# Fitting a helix to the edge of TsaE

TsaE is a bacterial protein that helps make threonylcarbamoyladenosine, a modified base in tRNA. The sequence used here comes from Pseudomonadota and may represent one domain of the protein. The binding site spans several β-strands, their neighboring loops and the N-terminal segment.

The target sequence: MSHLIAAPDEVSLRALGRTFAAVLAPGDVVYLEGELGAGKTVFVRGILSGMGYSGVVVSPTYTLAEEYPTAAGPVVHYDLYRLQSPHELELLGMREHADGRRICLIEWPGRGQGHLPDATWVVTLCYADKGRAIAFTGQRPLPQSLAGDT

The starting design, a 74-residue minibinder: RSALETLKEEYGITKENYEEFIKRFREIAEKSKNLRLIAKAELMIRMLELGVPPEPAEEIKKKIEELEKKVEKQ

In silico complex, binder last:
């Protein structure tokens, strides 16, 4: 069962991303759900930081995908908001990247519905009265730091 | 004012349909093979339990029916 975990500001949202990074393993496919401006890219920056990546994180708004070497192996960050056709996923190398050895982080997965690898995690970011609330859904247990307490 | 009074007044959510909604979302999450559908159903349960439903009862019912159809076709 998912819990809603509060992230009252951008710093706390990045910190949750760093904590979630420890859960991820090669072959994971993370769907990042949430409305525009909900903080999906801020959360991704937290994940990359948690995996030891210290370089520039470039938004994949126009390129649709960016790859980052990390201590946990390569991570590919997709932003499918501007995806025009499923053929673009082939050109981005989606099949090659979903090879069980990389970690894939996919923003706007609904734009690629039917043409993406199955998710191993779904992270949902919601607006809240103060900041954001985040829910995690996956087939593996969450650590206590992300399970929350209701 | 309780969370139930707010849900009834603003969203049309009664004790009866609240229990129905929770039950049906749980069944969706239990039967679904699609993690996105599981995530949607679980989020709706959590929001209902916290007294902050994202939409009125009639819209929630439509969402349930849509998700149930997707589970049946998997």
């Amino acid at each position: 069962m998912s819990h809603l975990i509060a992230a009252p500001d951008e710093v706390s949202l990045r910190a949750l991303g760093r904590t979630f990074a420890a859960v991820l393993a090669p072959g994971d496919v993370v769907y990042l759900e949430g409305e525009l401006g909900a903080g999906k890219t801020v959360f991704v920056r937290g994940i990359l930081s948690g995996m030891g990546y210290s370089g520039v994180v470039v938004s994949p708004t126009y390129t649709l995908a960016e790859e980052y070497p990390t201590a946990a192996g390569p991570v590919v960050h997709y932003d499918l908001y501007r995806l025009q056709s499923p053929h673009e996923l082939e050109l981005l190398g989606m099949r090659e990247h979903a090879d069980g050895r990389r970690i894939c982080l996919i923003e706007w997965p609904g734009r690629g519905q039917g043409h993406l690898p199955d998710a191993t995690w779904v992270v949902t970011l919601c607006y809240a009265d103060k900041g954001r609330a985040i829910a995690f859904t996956g087939q593996r247990p969450l650590p206590q730091s992300l399970a929350g307490d209701t | 004012r309780s969370a139930l009074e707010t849900l009834k007044e603003e969203y049309g959510i009664t004790k009866e349909n609240y229990e129905e909604f929770i039950k049906r979302f749980r069944e969706i999450a239990e039967k679904s093979k699609n993690l996105r559908l599981i995530a949607k159903a679980e989020l709706m349960i959590r929001m209902l339990e916290l007294g902050v439903p994202p939409e009125p009862a009639e819209e929630i019912k439509k969402k349930i029916e849509e998700l149930e159809k997707k589970v049946e076709k998997q």

All structures and binding effects here are inferred by computation, not observed in experiments.

The binder meets the site with its third helix. Each trial makes substitutions in the best binder so far, called the reference, and is compared with it.

## 1. Binder Arg36, Arg46 and Met47

Arg36 rests on target Tyr31 and forms a salt bridge with target Glu33. Arg46 touches target Leu4, while Met47 has no steady partner. Is p.Arg36Asn + p.Arg46His + p.Met47Ala a predicted gain, a loss or neutral for binding?

A large loss. The model cannot place this binder with confidence. Asparagine is short and uncharged, so losing the salt bridge is a plausible cause, though the other substitutions may contribute.

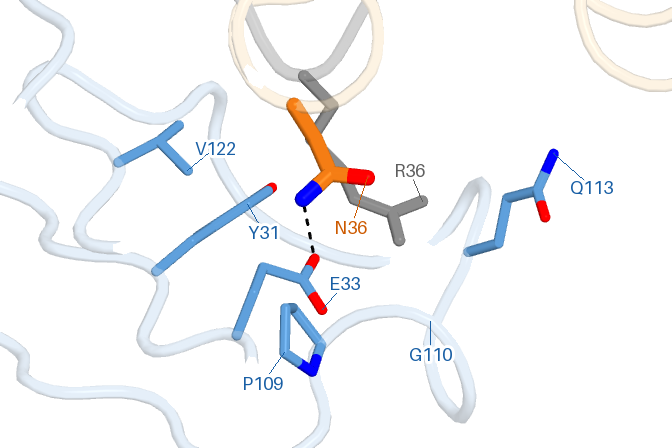
p.Arg36Asn near target Tyr31 and Glu33, with the old side chain in gray, the new one in orange and target residues in blue. Dashes in these pictures mark polar contacts in a single prediction; some don't hold up in repeat predictions, and the text doesn't count them.

## 2. Binder Arg36

Quick question: does p.Arg36Glu alone, at the position facing target Tyr31 and Glu33, improve predicted binding?

No, the prediction is worse, and no reliable pose emerges. Glutamate would bring a negative charge toward target Glu33, probably turning attraction into repulsion.

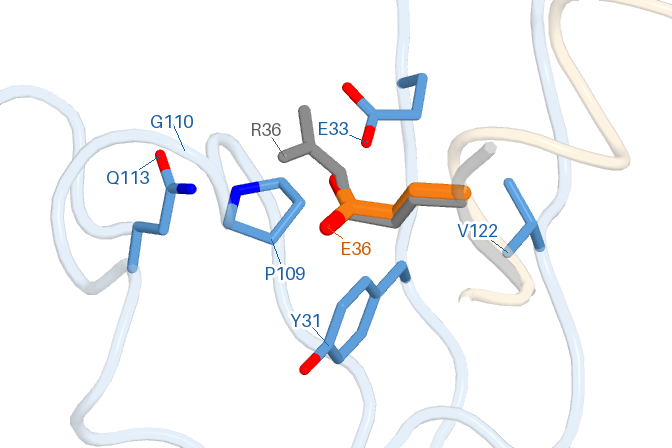
p.Arg36Glu beside target Tyr31 and Glu33.

## 3. Binder Ala39, Glu42 and Arg46

Ala39 sits against target Val122 and Thr137, Glu42 hydrogen-bonds to target Ser2, and Arg46 meets target Leu4. Is p.Ala39Phe + p.Glu42Asp + p.Arg46Met predicted to improve on the reference?

No, it is a big step backward, with an uncertain binding position. A phenyl ring may not fit where a methyl group meets the sheet, and aspartate has less reach than glutamate. The effects cannot be separated.

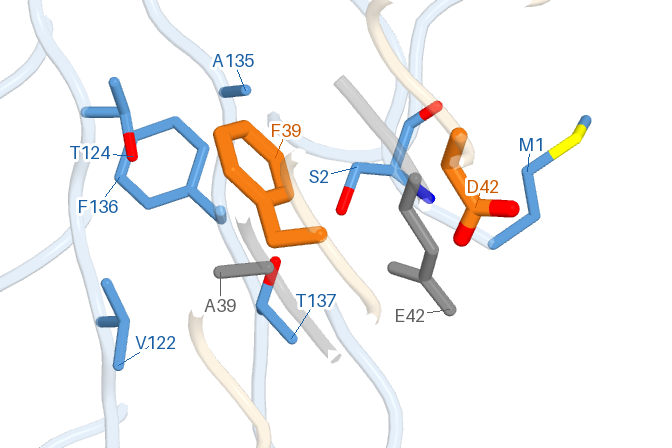
p.Ala39Phe and p.Glu42Asp near target Ser2, Val122 and Thr137, with the variant laid onto the reference pose.

## 4. Binder Arg36, Ala39 and Arg46

These residues meet target Tyr31 and Glu33, Val122 and Thr137, and Leu4, respectively. Does the modelled binder bind better with p.Arg36Met + p.Ala39Tyr + p.Arg46Asn?

No, far worse, and the model settles on no convincing complex. Methionine keeps much of arginine's length but none of its charge, while tyrosine may crowd the sheet.

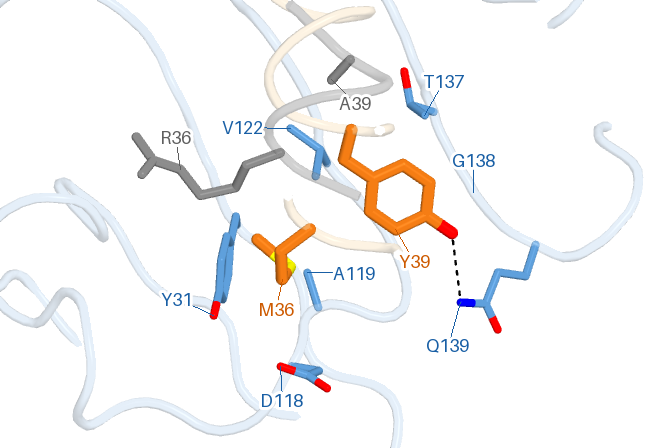
p.Ala39Tyr and p.Arg36Met near target Tyr31, Val122 and Thr137.

## 5. Binder Arg36 and Ala39

Arg36 pairs with target Glu33, and Ala39 lies on target Val122 and Thr137. Is predicted binding gained or reduced with p.Arg36Gln + p.Ala39Ser?

Sharply reduced, again without a trustworthy pose. Neither replacement is bulky, which points toward chemistry: glutamine cannot form a salt bridge, and serine brings a hydroxyl to a largely nonpolar contact.

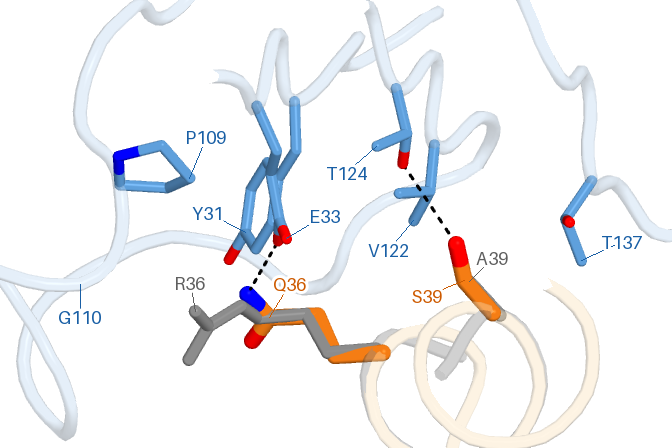
p.Arg36Gln and p.Ala39Ser near target Tyr31, Glu33, Val122 and Thr137.

## 6. Binder Leu35, Arg36 and Leu43

Leu35 nestles among target Ala119, Thr120, Trp121, Val122, Thr137 and Gly138. Arg36 pairs with target Glu33, and Leu43 touches target Cys126. Does p.Leu35Ala + p.Arg36Val + p.Leu43Thr count as a predicted gain, a loss or neutral?

A heavy loss, with no dependable placement. All three side chains shrink, probably removing nonpolar packing along with the salt bridge.

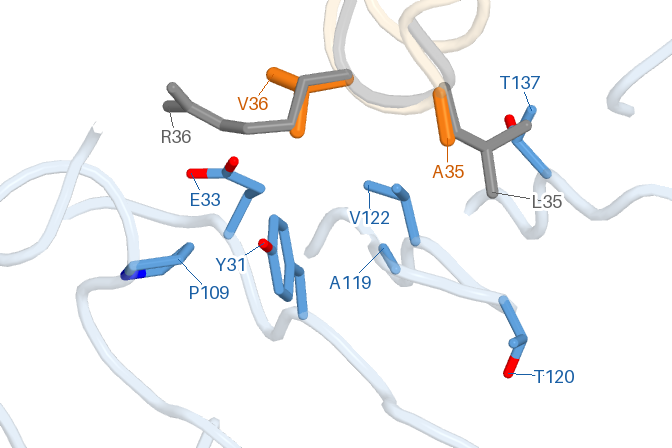
p.Leu35Ala and p.Arg36Val, overlaid on the reference pose, near target Tyr31, Glu33, Ala119 and Val122.

## 7. Binder Leu35, Arg36 and Ile38

Leu35 fills the pocket around target Val122, Arg36 reaches target Glu33, and Ile38 leans on target Thr137. Does p.Leu35Pro + p.Arg36Lys + p.Ile38Val raise predicted binding?

No, it drops steeply, and the pose is unresolved. Proline is a natural suspect, since it covers less surface and can disturb a helix. Whether lysine alone could replace arginine remains open.

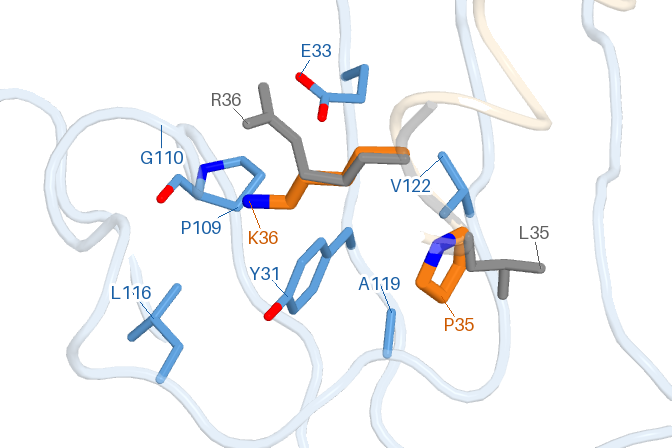
p.Leu35Pro and p.Arg36Lys, overlaid on the reference pose, near target Tyr31, Glu33, Ala119 and Val122.

## 8. Binder Ile38 and Leu43

Ile38 contacts target Thr137, and Leu43 contacts target Cys126. Would p.Ile38Val + p.Leu43Val be a predicted improvement on the reference?

Yes, an improvement, and both substitutions carry forward. Val38 still touches target Thr137, while Val43 now meets target Thr124. Binder Met47 takes over the contact with target Cys126, and binder Glu42 loses a hydrogen bond to target Ser2. Smaller nonpolar side chains may let the helix settle better, though neither substitution is tested alone.

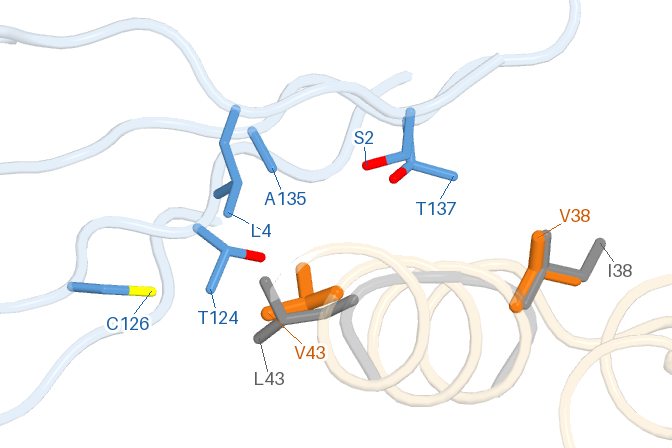
p.Leu43Val and p.Ile38Val near target Thr124, Cys126 and Thr137.

## 9. Binder Val43 and Met47

In the new reference, Val43 lies against target Thr124 and Met47 against target Cys126. Is the binder expected to bind better with p.Val43Phe + p.Met47Arg?

No, worse. Phe43 spreads across target Leu4, Thr124 and Cys126, but Arg47 only grazes Leu4 and Cys126. The ring may displace its neighbor, or a charge may suit this nonpolar patch poorly. Broader contact at one position need not help the whole interface.

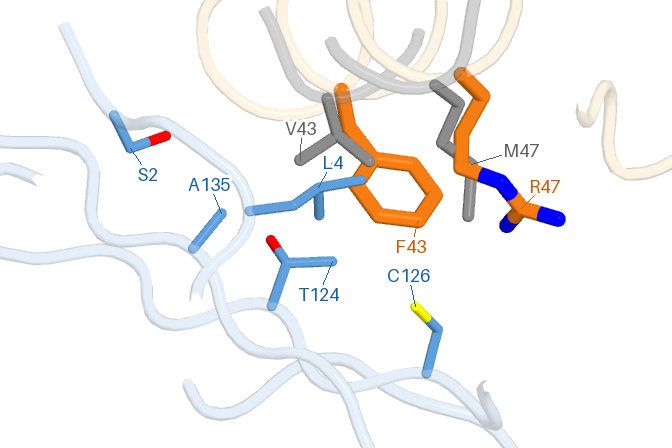
p.Val43Phe and p.Met47Arg near target Leu4, Thr124 and Cys126.

## 10. Binder Leu35 and Arg36

Leu35 occupies the pocket between target Ala119 and Gly138, next to the salt bridge from Arg36 to target Glu33. Does modelled binding rise or fall with p.Leu35Ile + p.Arg36Glu?

It falls. Ile35 keeps target Ala119 through Val122 but trades Thr137 and Gly138 for Gln139. Glu36 still rests on target Tyr31, with its charge close to Glu33, supporting the repulsion suggested in trial 2. Elsewhere, binder Glu42 regains its bond to target Ser2, and binder Met47 leaves target Cys126.

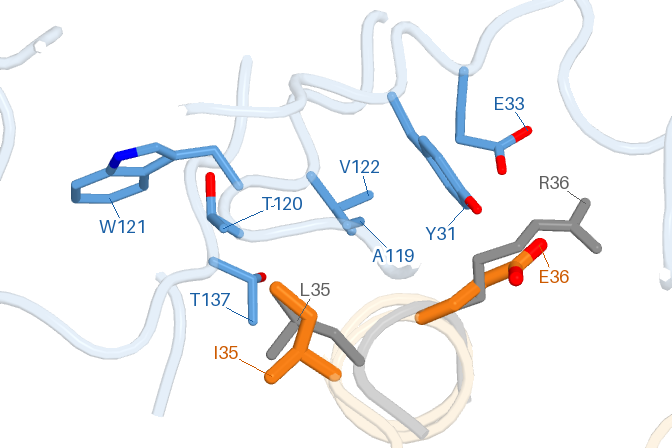
p.Leu35Ile and p.Arg36Glu near target Tyr31, Glu33, Trp121 and Val122.

## 11. Binder Leu35

Leu35 touches target Ala119 through Val122, plus Thr137 and Gly138. Is p.Leu35Arg a gain, a loss or neutral for predicted binding?

A large loss, leaving no credible pose. This single substitution shows that the position matters in its own right. A long, charged side chain probably cannot fit or stay hydrated where leucine packs.

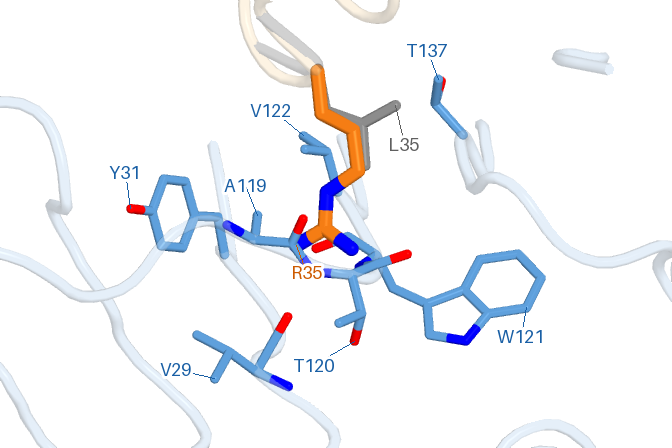
p.Leu35Arg, laid onto the reference pose, among target Ala119, Trp121, Val122 and Thr137.

## 12. Binder Leu35 and Val43

Leu35 sits in its pocket by target Val122, and Val43 rests on target Thr124. Does p.Leu35Thr + p.Val43Gln help the predicted binding?

No, it is much weaker, and the binder's placement is uncertain. Both contacts become more polar, and threonine likely leaves part of the pocket empty.

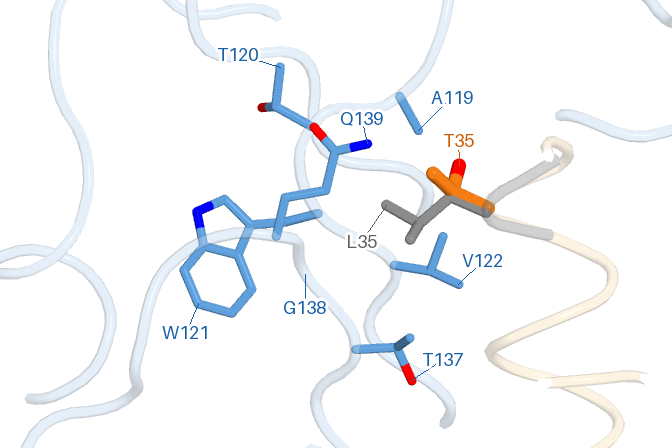
p.Leu35Thr, overlaid on the reference pose, near target Ala119, Trp121, Val122 and Thr137.

## 13. Binder Glu42, Val43 and Leu50

Glu42 now only brushes target Met1 and Thr137. Val43 meets target Thr124, and Leu50 meets target Leu4. Is p.Glu42Thr + p.Val43Leu + p.Leu50Met predicted to outdo the reference?

No, it falls far behind. Thr42 has no steady partner, and Met50 stays on target Leu4. Leu43 returns to target Cys126, which binder Met47 loses. This reverses the rearrangement of trial 8 and hints that valine fits position 43 better, although the contacts do not explain so large a drop.

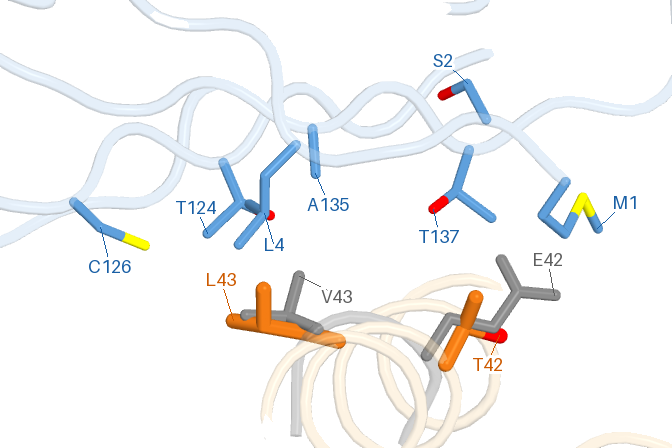
p.Val43Leu and p.Glu42Thr near target Met1, Thr124, Cys126 and Thr137.

## 14. Binder Leu35 and Arg36

Leu35 packs around target Val122 while Arg36 engages target Tyr31 and Glu33. Does the model bind the target better with p.Leu35Lys + p.Arg36Glu?

No, far worse, with no well-defined pose. Trial 10 has the same glutamate and a milder loss, so the pocket appears to tolerate nonpolar isoleucine better than charged lysine.

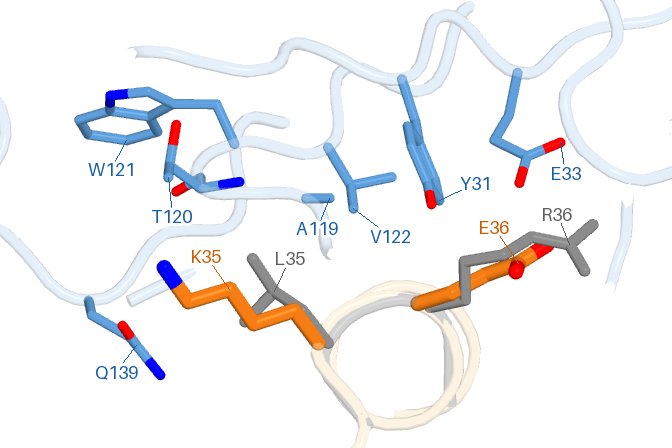
p.Leu35Lys and p.Arg36Glu, laid onto the reference pose, near target Tyr31, Glu33 and Val122.

## 15. Binder Leu35 and Glu42

Leu35 is surrounded by target residues including Trp121 and Val122, whereas Glu42 skims target Met1 and Thr137. Is expected binding gained or reduced with p.Leu35Ser + p.Glu42Arg?

Greatly reduced, and the model finds no secure placement. Small, polar serine probably forfeits leucine's packing. The effect of reversing the charge at position 42 cannot be told apart.

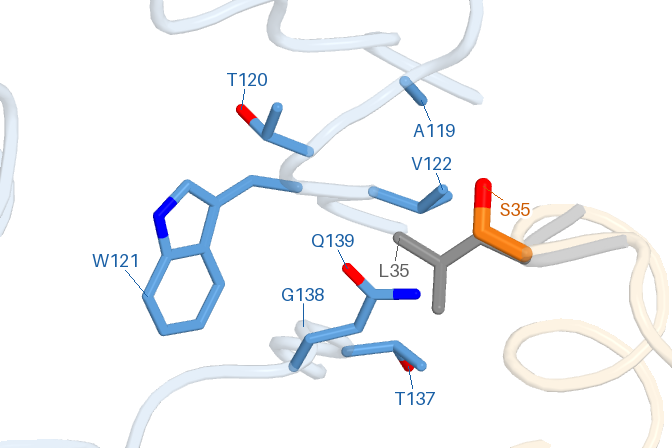
p.Leu35Ser, overlaid on the reference pose, near target Ala119, Trp121, Val122 and Thr137.

## 16. Binder Leu50

Near the end of the helix, Leu50 rests on target Leu4. Is p.Leu50Tyr a predicted gain, a loss or neutral?

A loss. Tyr50 gives up target Leu4 for a glancing contact with His3, and binder Met47 comes off target Cys126. The rigid ring seems to fit poorly against the target's N-terminal segment.

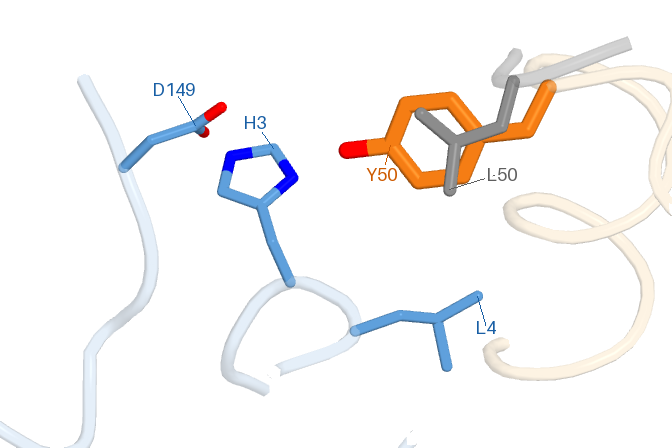
p.Leu50Tyr beside target His3 and Leu4.

## 17. Binder Val38, Arg46 and Pro53

Val38 touches target Thr137, and Arg46 lies on target His3 and Leu4. Pro53, in the loop after the helix, has no lasting contact. Does p.Val38Lys + p.Arg46Ala + p.Pro53Lys strengthen predicted binding?

Yes, it goes up, and this variant becomes the reference. Lys38 keeps target Thr137, Ala46 keeps target Leu4, and Lys53 reaches target Tyr127. Binder Glu42 also gains a hydrogen bond to target Thr137. Alanine may make room for the target's N-terminal segment while the loop lysine extends the interface, but the credit cannot be divided.

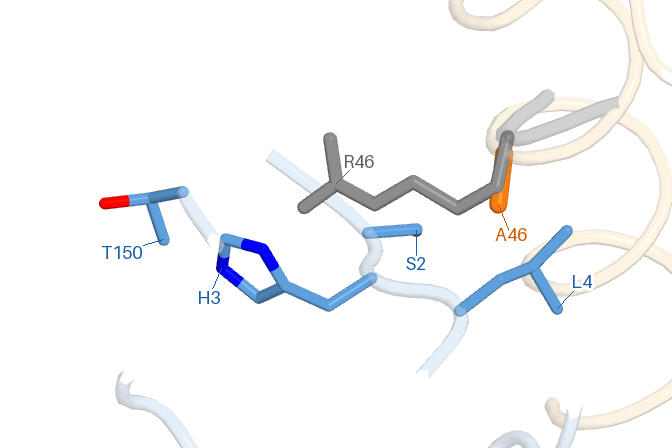
p.Arg46Ala beside target Ser2, His3 and Leu4.

## 18. Binder Leu50

Leu50 still lies against target Leu4. Is p.Leu50Gln predicted to improve on the reference?

Yes, it improves, and the substitution is kept. Gln50 stays against target Leu4 and adds a hydrogen bond to its backbone. The flexible amide side chain likely offers a fit that neither leucine nor tyrosine achieves. The gain comes even though binder Lys38 and Glu42 lose their contacts with target Thr137.

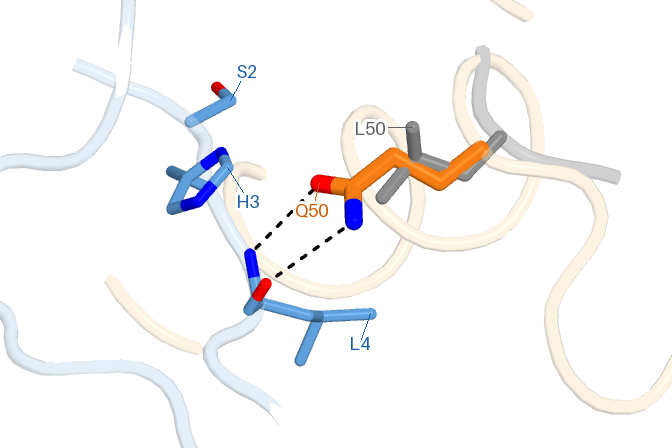
p.Leu50Gln beside target Ser2, His3 and Leu4.

## What TsaE wants from a binder

The best design comes from trial 18 and differs from the start by p.Ile38Lys + p.Leu43Val + p.Arg46Ala + p.Leu50Gln + p.Pro53Lys. Its predicted binding is far better, and its interface is modelled with confidence.

The final sequence: RSALETLKEEYGITKENYEEFIKRFREIAEKSKNLRLKAKAEVMIAMLEQGVKPEPAEEIKKKIEELEKKVEKQ

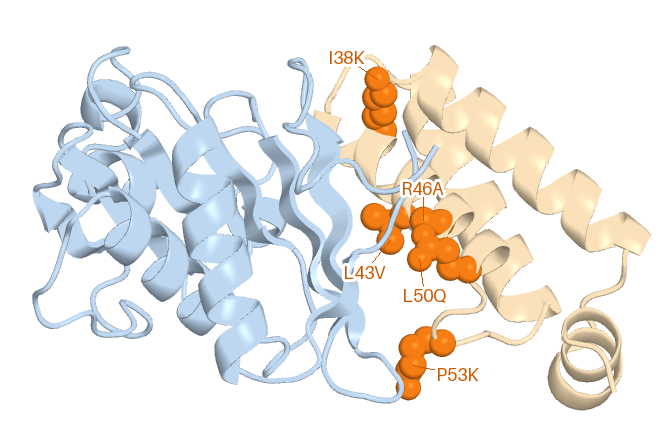
The final complex, with the target in pale blue, the binder in pale orange and side chains that differ from the start as orange spheres.

At one end of the helix, the predictions favor binder Leu35 in the pocket around target Val122, and binder Arg36 resting on target Tyr31 and pairing with Glu33. Every variant that alters either fares worse, though most carry other substitutions too.

Along the middle, they favor small nonpolar side chains on the binder: Ala39 against target Val122 and Thr137, Val43 against target Thr124, and Ala46 against target His3 and Leu4. That evidence comes entirely from combined substitutions. Binder positions 38 and 42 seem less central, as neither holds a steady contact in the final model.

At the far end, binder Met47, Gln50 and Val52 gather around target Leu4, with the glutamine bonding to its backbone, while binder Lys53 lies against target Tyr127.

The predictions argue against charged, polar or undersized side chains at binder position 35, a negative charge at 36 and tyrosine at 50. More tentatively, they also disfavor aromatic rings at 39 and 43.